Q: The target is a DOMON-like domain-containing protein from Pseudomonadota: MPAPRVHSFALTPHPATPSRAVRAVGGRVSPVPGGMLVTYVLEGDLDRVRVPETKAPGFADDLWRHTCCEAFVAVRGEPGYCEFNFSPSGEWAVYRFKRPRERQDLDAGCDREALDPHVTVCRSGDRLELDAVMRLDRLSPGCLGAHVRLGLSAVVEDRDGALSYWALRHPLDAPDFHHPEAFALELDEVRD

The starting binder is an antibody Fv, numbered sequentially along its heavy (H:) and light (L:) chains: VH: QVQLVQSGAEVKKPGSSVKVSCKASGGRINNDYISWVRQAPGQGLEWMGGIFPAPGKANYAQKFQGRVTITADESTSTAYMELSSLRSEDTAVYYCARSEVGHGGGPFEVWGQGTTVTVSS VL: QSVLTQPPSVSEAPRQRVTISCSGSSSNIEYELVNWYQQLPGKAPKLLIYYNNQRPSGVSDRFSGSKSGTSASLAISGLQSEDEADYYCAAGDDSPTSVVFGGGTQLTVL

A: All structures and binding outcomes here are computed predictions, not measurements.

Q: Could H:Gly102→His strengthen binding to the target?

A: Yes, it is predicted to, and this mutant becomes the current lead. In CDR-H3, glycine offers only a backbone hydrogen bond to target Arg101. Histidine keeps that, packs against target Trp64, Tyr165 and Pro175, and hydrogen-bonds to Tyr165. Filling this aromatic site apparently outweighs the hydrogen bonds lost at H:Gly104 and L:Asn52.

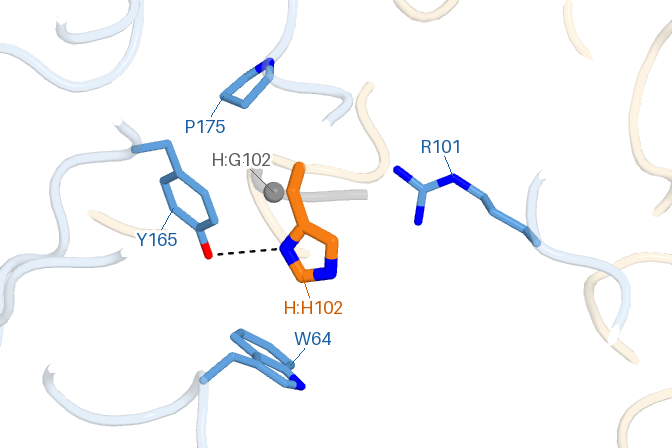
H:Gly102→His, with the old residue gray, the new one orange, and target Trp64, Arg101, Tyr165 and Pro175 blue. Dashes in these pictures mark polar contacts in a single prediction; the discussion ignores those that don't recur across predictions.

Q: Suppose H:His103→Arg/H:Gly105→Tyr is introduced. What happens to binding?

A: Predicted binding increases, and both CDR-H3 substitutions carry forward. Where histidine only grazes target Arg101, arginine hydrogen-bonds to it through the backbone, rests on target Trp64 and forms a salt bridge with Asp62, despite the nearby positive Arg65. Tyrosine adds packing on target Ala174 and a hydrogen bond to the Pro175 backbone. The binder shifts, losing some CDR-H2 contacts while H:His102 reaches target Glu70 and Phe177. Neither substitution can be credited alone.

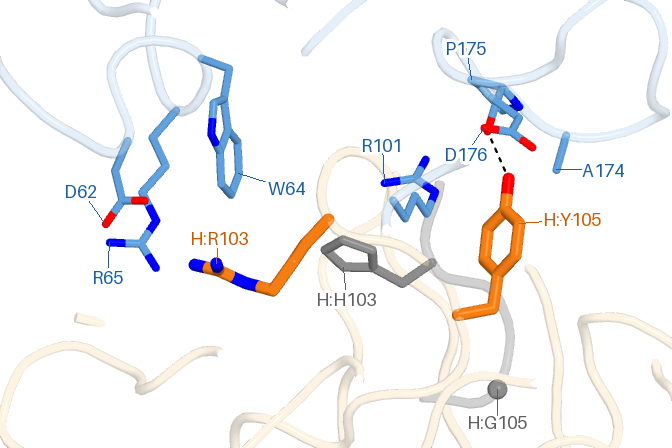
H:His103→Arg/H:Gly105→Tyr near target Asp62, Trp64, Arg65, Ala174 and Pro175, with the old binder laid onto the new pose.

Q: Does H:Ala54→Pro/H:Phe108→Met/L:Tyr31→Asp/L:Thr97→Gln make it bind better?

A: Yes, modelled binding goes up, making this the current lead. Proline in CDR-H2 settles against target Ala16, which alanine only brushes, and H:Phe52 gains contact with target Pro175. The other three positions have no stable target contact before or after. Snugger packing may explain the gain, though indirect effects from those three remain possible.

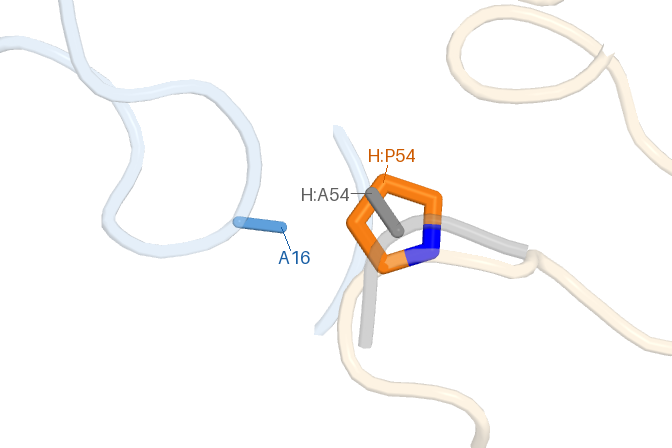
H:Ala54→Pro beside target Ala16.

Q: True or false: H:Arg28→His/H:Val101→Phe would outperform the current lead.

A: False, it is predicted to underperform, so the lead stays. Histidine in CDR-H1 replaces a glancing contact with packing and hydrogen bonds to the backbone of target Gly161 and Ala162. Phenylalanine in CDR-H3 keeps valine's contact with target Pro175 and adds Thr17 and Tyr165, but H:Phe52 loses its hold on that proline. The larger ring may crowd its neighbour, although the added contacts leave the decline without a clear explanation.

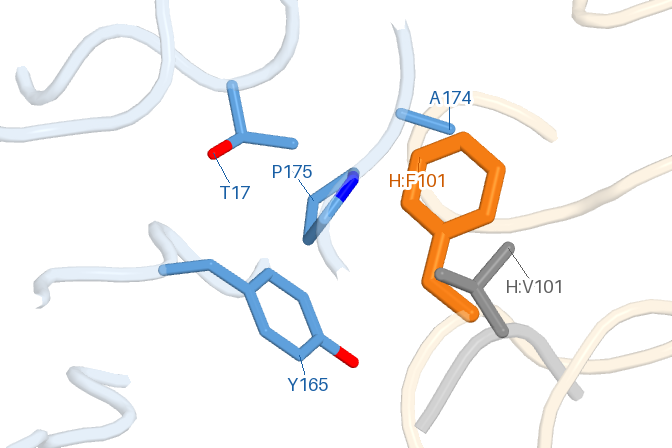
H:Val101→Phe among target Thr17, Tyr165, Ala174 and Pro175.

Q: What verdict would you give H:Arg28→Asn/H:Phe52→Tyr/H:Arg103→Ser/L:Leu33→Val?

A: Unfavourable; computed binding falls sharply, and none is kept. Serine gives up arginine's packing on target Trp64, the binder shifts, and H:His102 loses target Glu70 and Phe177. Asparagine makes no lasting contact, tyrosine adds target Ala16, and valine touches target Arg101 instead of Glu102. New hydrogen bonds form elsewhere, but plausibly cannot make up for the disturbance around H:His102.

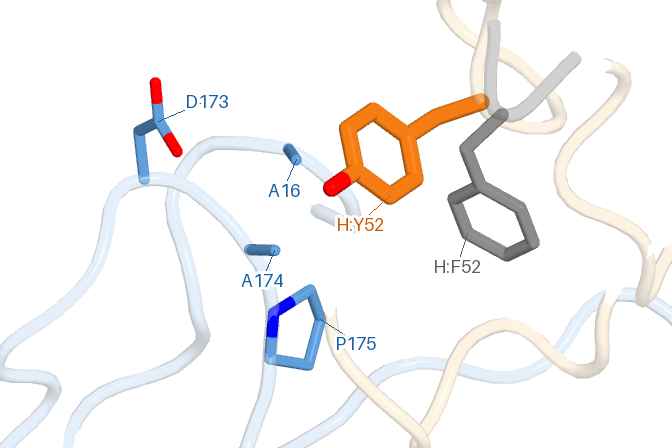
H:Phe52→Tyr near target Ala16, Asp173, Ala174 and Pro175, with the old binder laid onto the new pose.

Q: Could H:Asn30→Val/H:His102→Met boost binding?

A: No, predicted binding is far weaker, and the lead stands. Valine sits more closely on target Ala162 than asparagine does. Methionine keeps histidine's contacts with target Trp64, Tyr165 and Phe177 and adds Val155, but loses the hydrogen bond to Glu70. This suggests the pocket needs a polar partner as well as bulk, though the methionine's effect is not isolated.

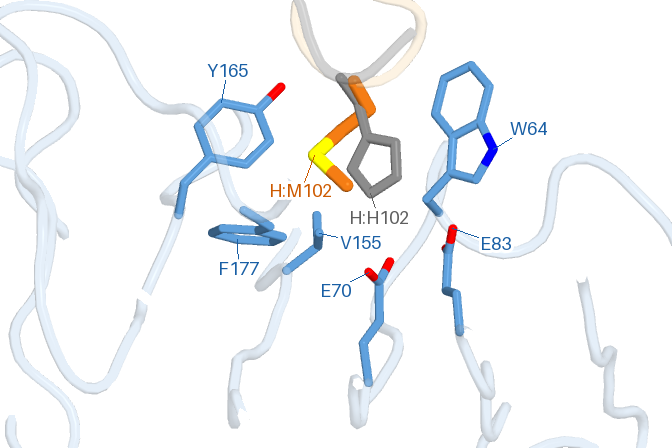
H:His102→Met among target Trp64, Glu70, Val155, Tyr165 and Phe177.

Q: What happens to binding with H:Arg28→Met/H:Pro54→Tyr?

A: It is expected to decrease steeply, so both are dropped. Methionine lies against target Ala162, which arginine scarcely reaches. Tyrosine extends beyond proline's contact with target Ala16 to Pro15 and Pro18, while H:Phe52 loses target Pro175. Replacing a compact, rigid proline may unsettle CDR-H2, or losing the charge at H:28 may matter; the contacts do not decide it.

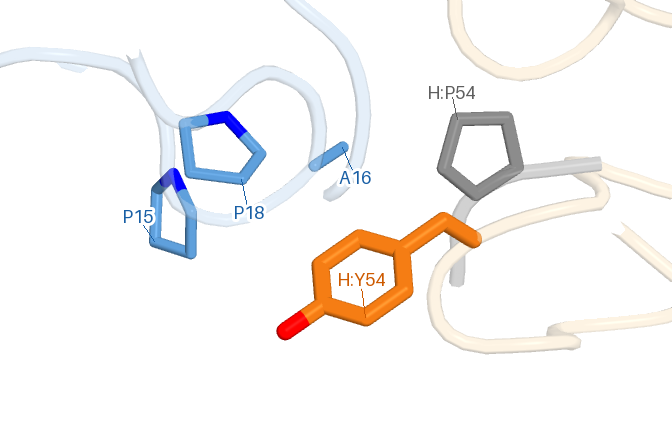
H:Pro54→Tyr beside target Pro15, Ala16 and Pro18.

Q: Does H:Tyr105→Trp/L:Ser95→Arg improve binding?

A: No, predicted binding stays about the same, and the lead is unchanged. Tryptophan loses tyrosine's packing on target Ala174 and its hydrogen bond to the Pro175 backbone. In CDR-L3, serine skims target Leu172, and arginine finds no stable partner. The tyrosine's contacts therefore look dispensable.

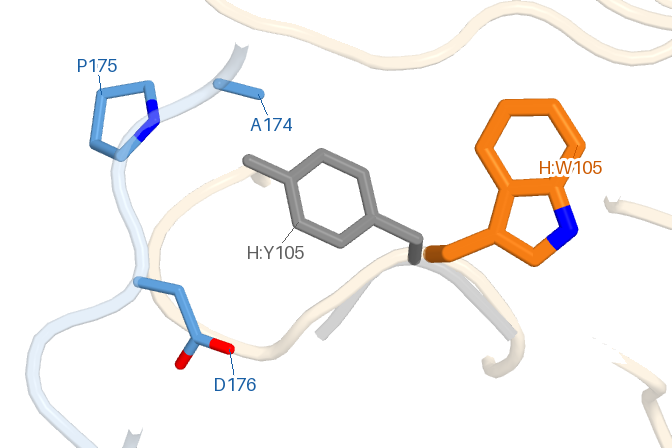
H:Tyr105→Trp near target Ala174, Pro175 and Asp176.

Q: True or false: H:Gly104→Leu would bind better than the current lead.

A: False, it is predicted to do far worse, so glycine stays. This CDR-H3 glycine hardly touches target Arg101, yet with leucine the binder cannot be placed reliably on the target. There are no trustworthy new contacts to interpret, but the loop may need glycine's small size or backbone freedom.

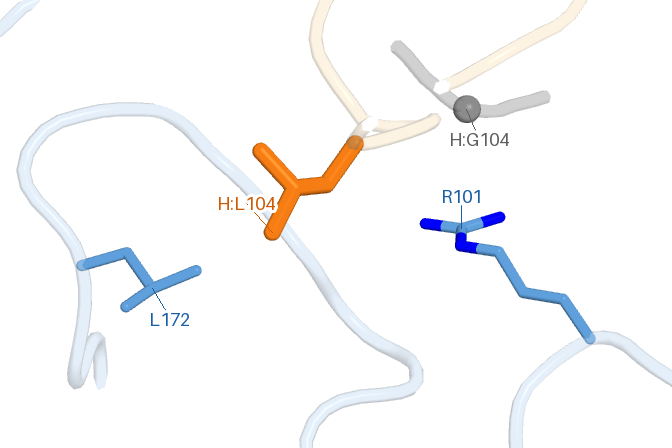
H:Gly104→Leu laid onto the earlier design's pose, near target Arg101 and Leu172.

Q: What is your verdict on H:Arg28→Lys?

A: Neutral; modelled binding is flat, and arginine remains. Lysine rests against target Asp160, whereas arginine only brushes Asp160 and Ala162. Both are long and positively charged, which may make them interchangeable at this lightly engaged position.

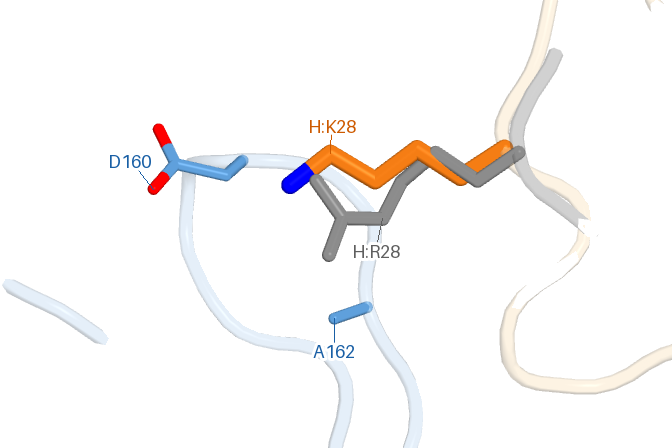
H:Arg28→Lys beside target Asp160 and Ala162.

Q: Could H:Glu100→Tyr/H:Val101→Trp/H:Tyr105→Phe/L:Asn52→Asp tighten binding?

A: No, it is expected to weaken binding severely, and the set is discarded. No dependable pose emerges. In the lead, H:Glu100 forms a salt bridge with target Arg65, H:Val101 and H:Tyr105 engage target Pro175, and L:Asn52 hydrogen-bonds to target Glu102. Removing the bridge's charge, adding bulk, losing a hydroxyl and putting an acid near a glutamate could each contribute.

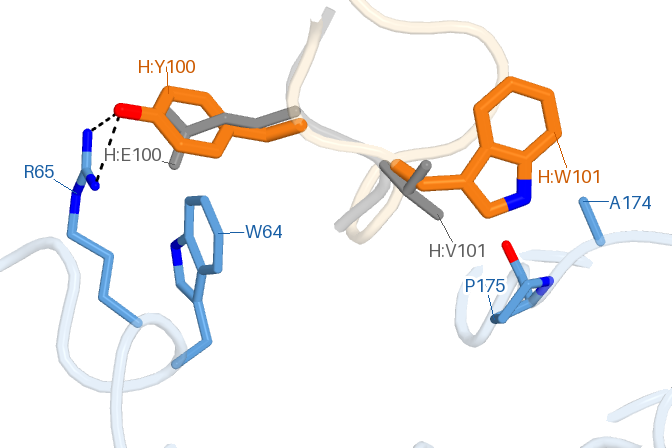
H:Glu100→Tyr/H:Val101→Trp with target Trp64, Arg65, Ala174 and Pro175.

Q: If H:Arg103→Tyr goes in, what happens to binding?

A: Computed binding decreases sharply, so arginine is retained. Tyrosine preserves the packing on target Trp64 and the backbone hydrogen bond to Arg101, but neighbouring H:His102 loses packing against target Glu70, Tyr165 and Phe177. Together with the serine-containing mutant, this suggests that arginine helps seat the histidine in its pocket.

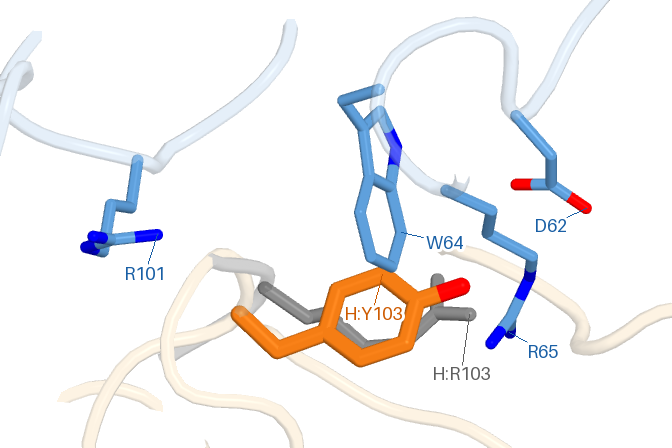
H:Arg103→Tyr among target Asp62, Trp64, Arg65 and Arg101.

Q: Does H:Gly104→Arg make the binder hold the target better?

A: No, it is expected to bind far worse and is not kept. Glycine's faint contact with target Arg101 again gives way to an uncertain pose. Since hydrophobic and charged replacements both fare badly, space or loop shape seems a likelier constraint than polarity.

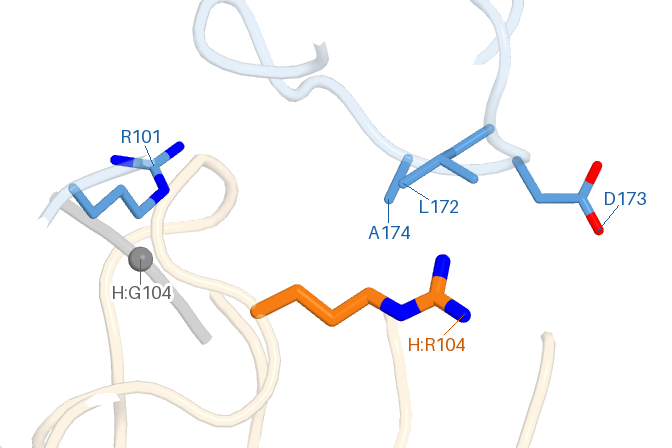
H:Gly104→Arg laid onto the earlier design's pose, near target Arg101, Leu172, Asp173 and Ala174.

Q: True or false: H:Pro55→Ser would outperform the current lead.

A: True, it is predicted to, and it becomes the current lead. Both residues only graze target Ala16 and Asp173, so direct contacts do not explain the gain. Elsewhere, H:Tyr33 picks up target Ala174 and L:Leu33 picks up target Arg101, while H:Tyr105 lets go of target Ala174 and Pro175. Serine may allow CDR-H2 to relax into a better fit.

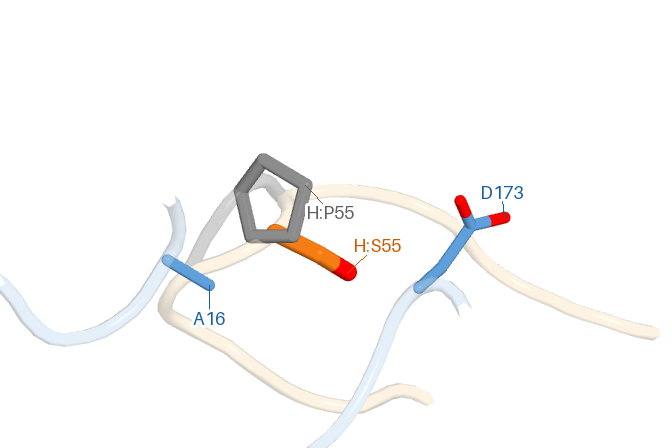
H:Pro55→Ser near target Ala16 and Asp173.

Q: How would you judge H:Phe52→Thr?

A: Unfavourable; predicted binding drops steeply, so phenylalanine stays. Its ring lies against target Ala16, Ala174 and Pro175, whereas threonine holds none of them, and H:Pro54 also loses target Ala16. Threonine is probably too short to span this nonpolar patch.

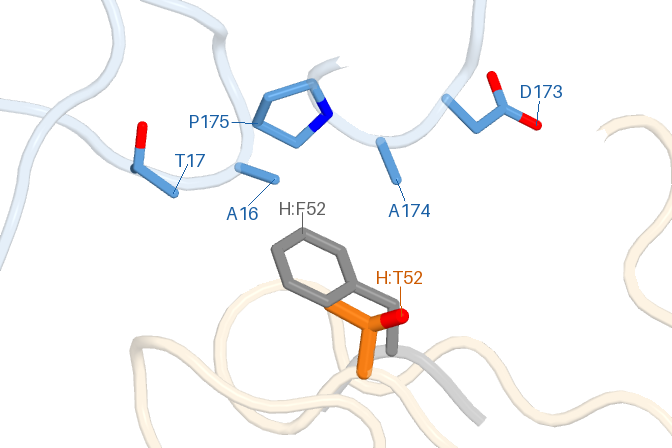
H:Phe52→Thr with target Ala16, Thr17, Asp173, Ala174 and Pro175.

Q: Which design is best overall?

A: The current lead, which is predicted to bind far better than the start and has a confidently modelled interface. It carries H:Ala54→Pro/H:Pro55→Ser/H:Gly102→His/H:His103→Arg/H:Gly105→Tyr/H:Phe108→Met/L:Tyr31→Asp/L:Thr97→Gln.

Its sequence is: VH: QVQLVQSGAEVKKPGSSVKVSCKASGGRINNDYISWVRQAPGQGLEWMGGIFPPSGKANYAQKFQGRVTITADESTSTAYMELSSLRSEDTAVYYCARSEVHRGYGPMEVWGQGTTVTVSS VL: QSVLTQPPSVSEAPRQRVTISCSGSSSNIEDELVNWYQQLPGKAPKLLIYYNNQRPSGVSDRFSGSKSGTSASLAISGLQSEDEADYYCAAGDDSPQSVVFGGGTQLTVL

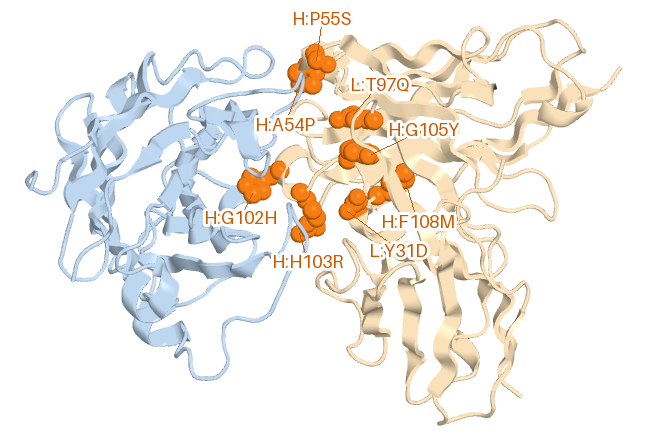
The whole final complex, with the target pale blue, the binder pale orange and side chains that differ from the start as orange spheres.

Q: What does this target want from a binder?

A: The predictions favour an interface centred on CDR-H3. H:His102 supplies a polar ring that fits among target Trp64, Tyr165 and Phe177 and hydrogen-bonds to Glu70. Beside it, the long, positive H:Arg103 reaches target Asp62 and Trp64, and H:104 is best left as glycine. Acidic H:Glu100 pairs with target Arg65 and compact H:Val101 meets target Pro175, though neither is varied alone.

In CDR-H2, they favour aromatic H:Phe52 across target Ala16, Ala174 and Pro175, a compact residue at H:54, and serine over proline at H:55. Around this core, H:Asn31 hydrogen-bonds to the backbone of target Leu163, H:Lys57 pairs with target Asp173, and the light chain holds target Arg101 and Glu102. H:28 accepts lysine, and H:105 appears tolerant of tryptophan.

They disfavour large side chains at H:104, a small one at H:52, changes that unseat H:His102, and possibly extra bulk at H:54 or H:101. Added contacts do not reliably improve predicted binding, especially when the core loses its own.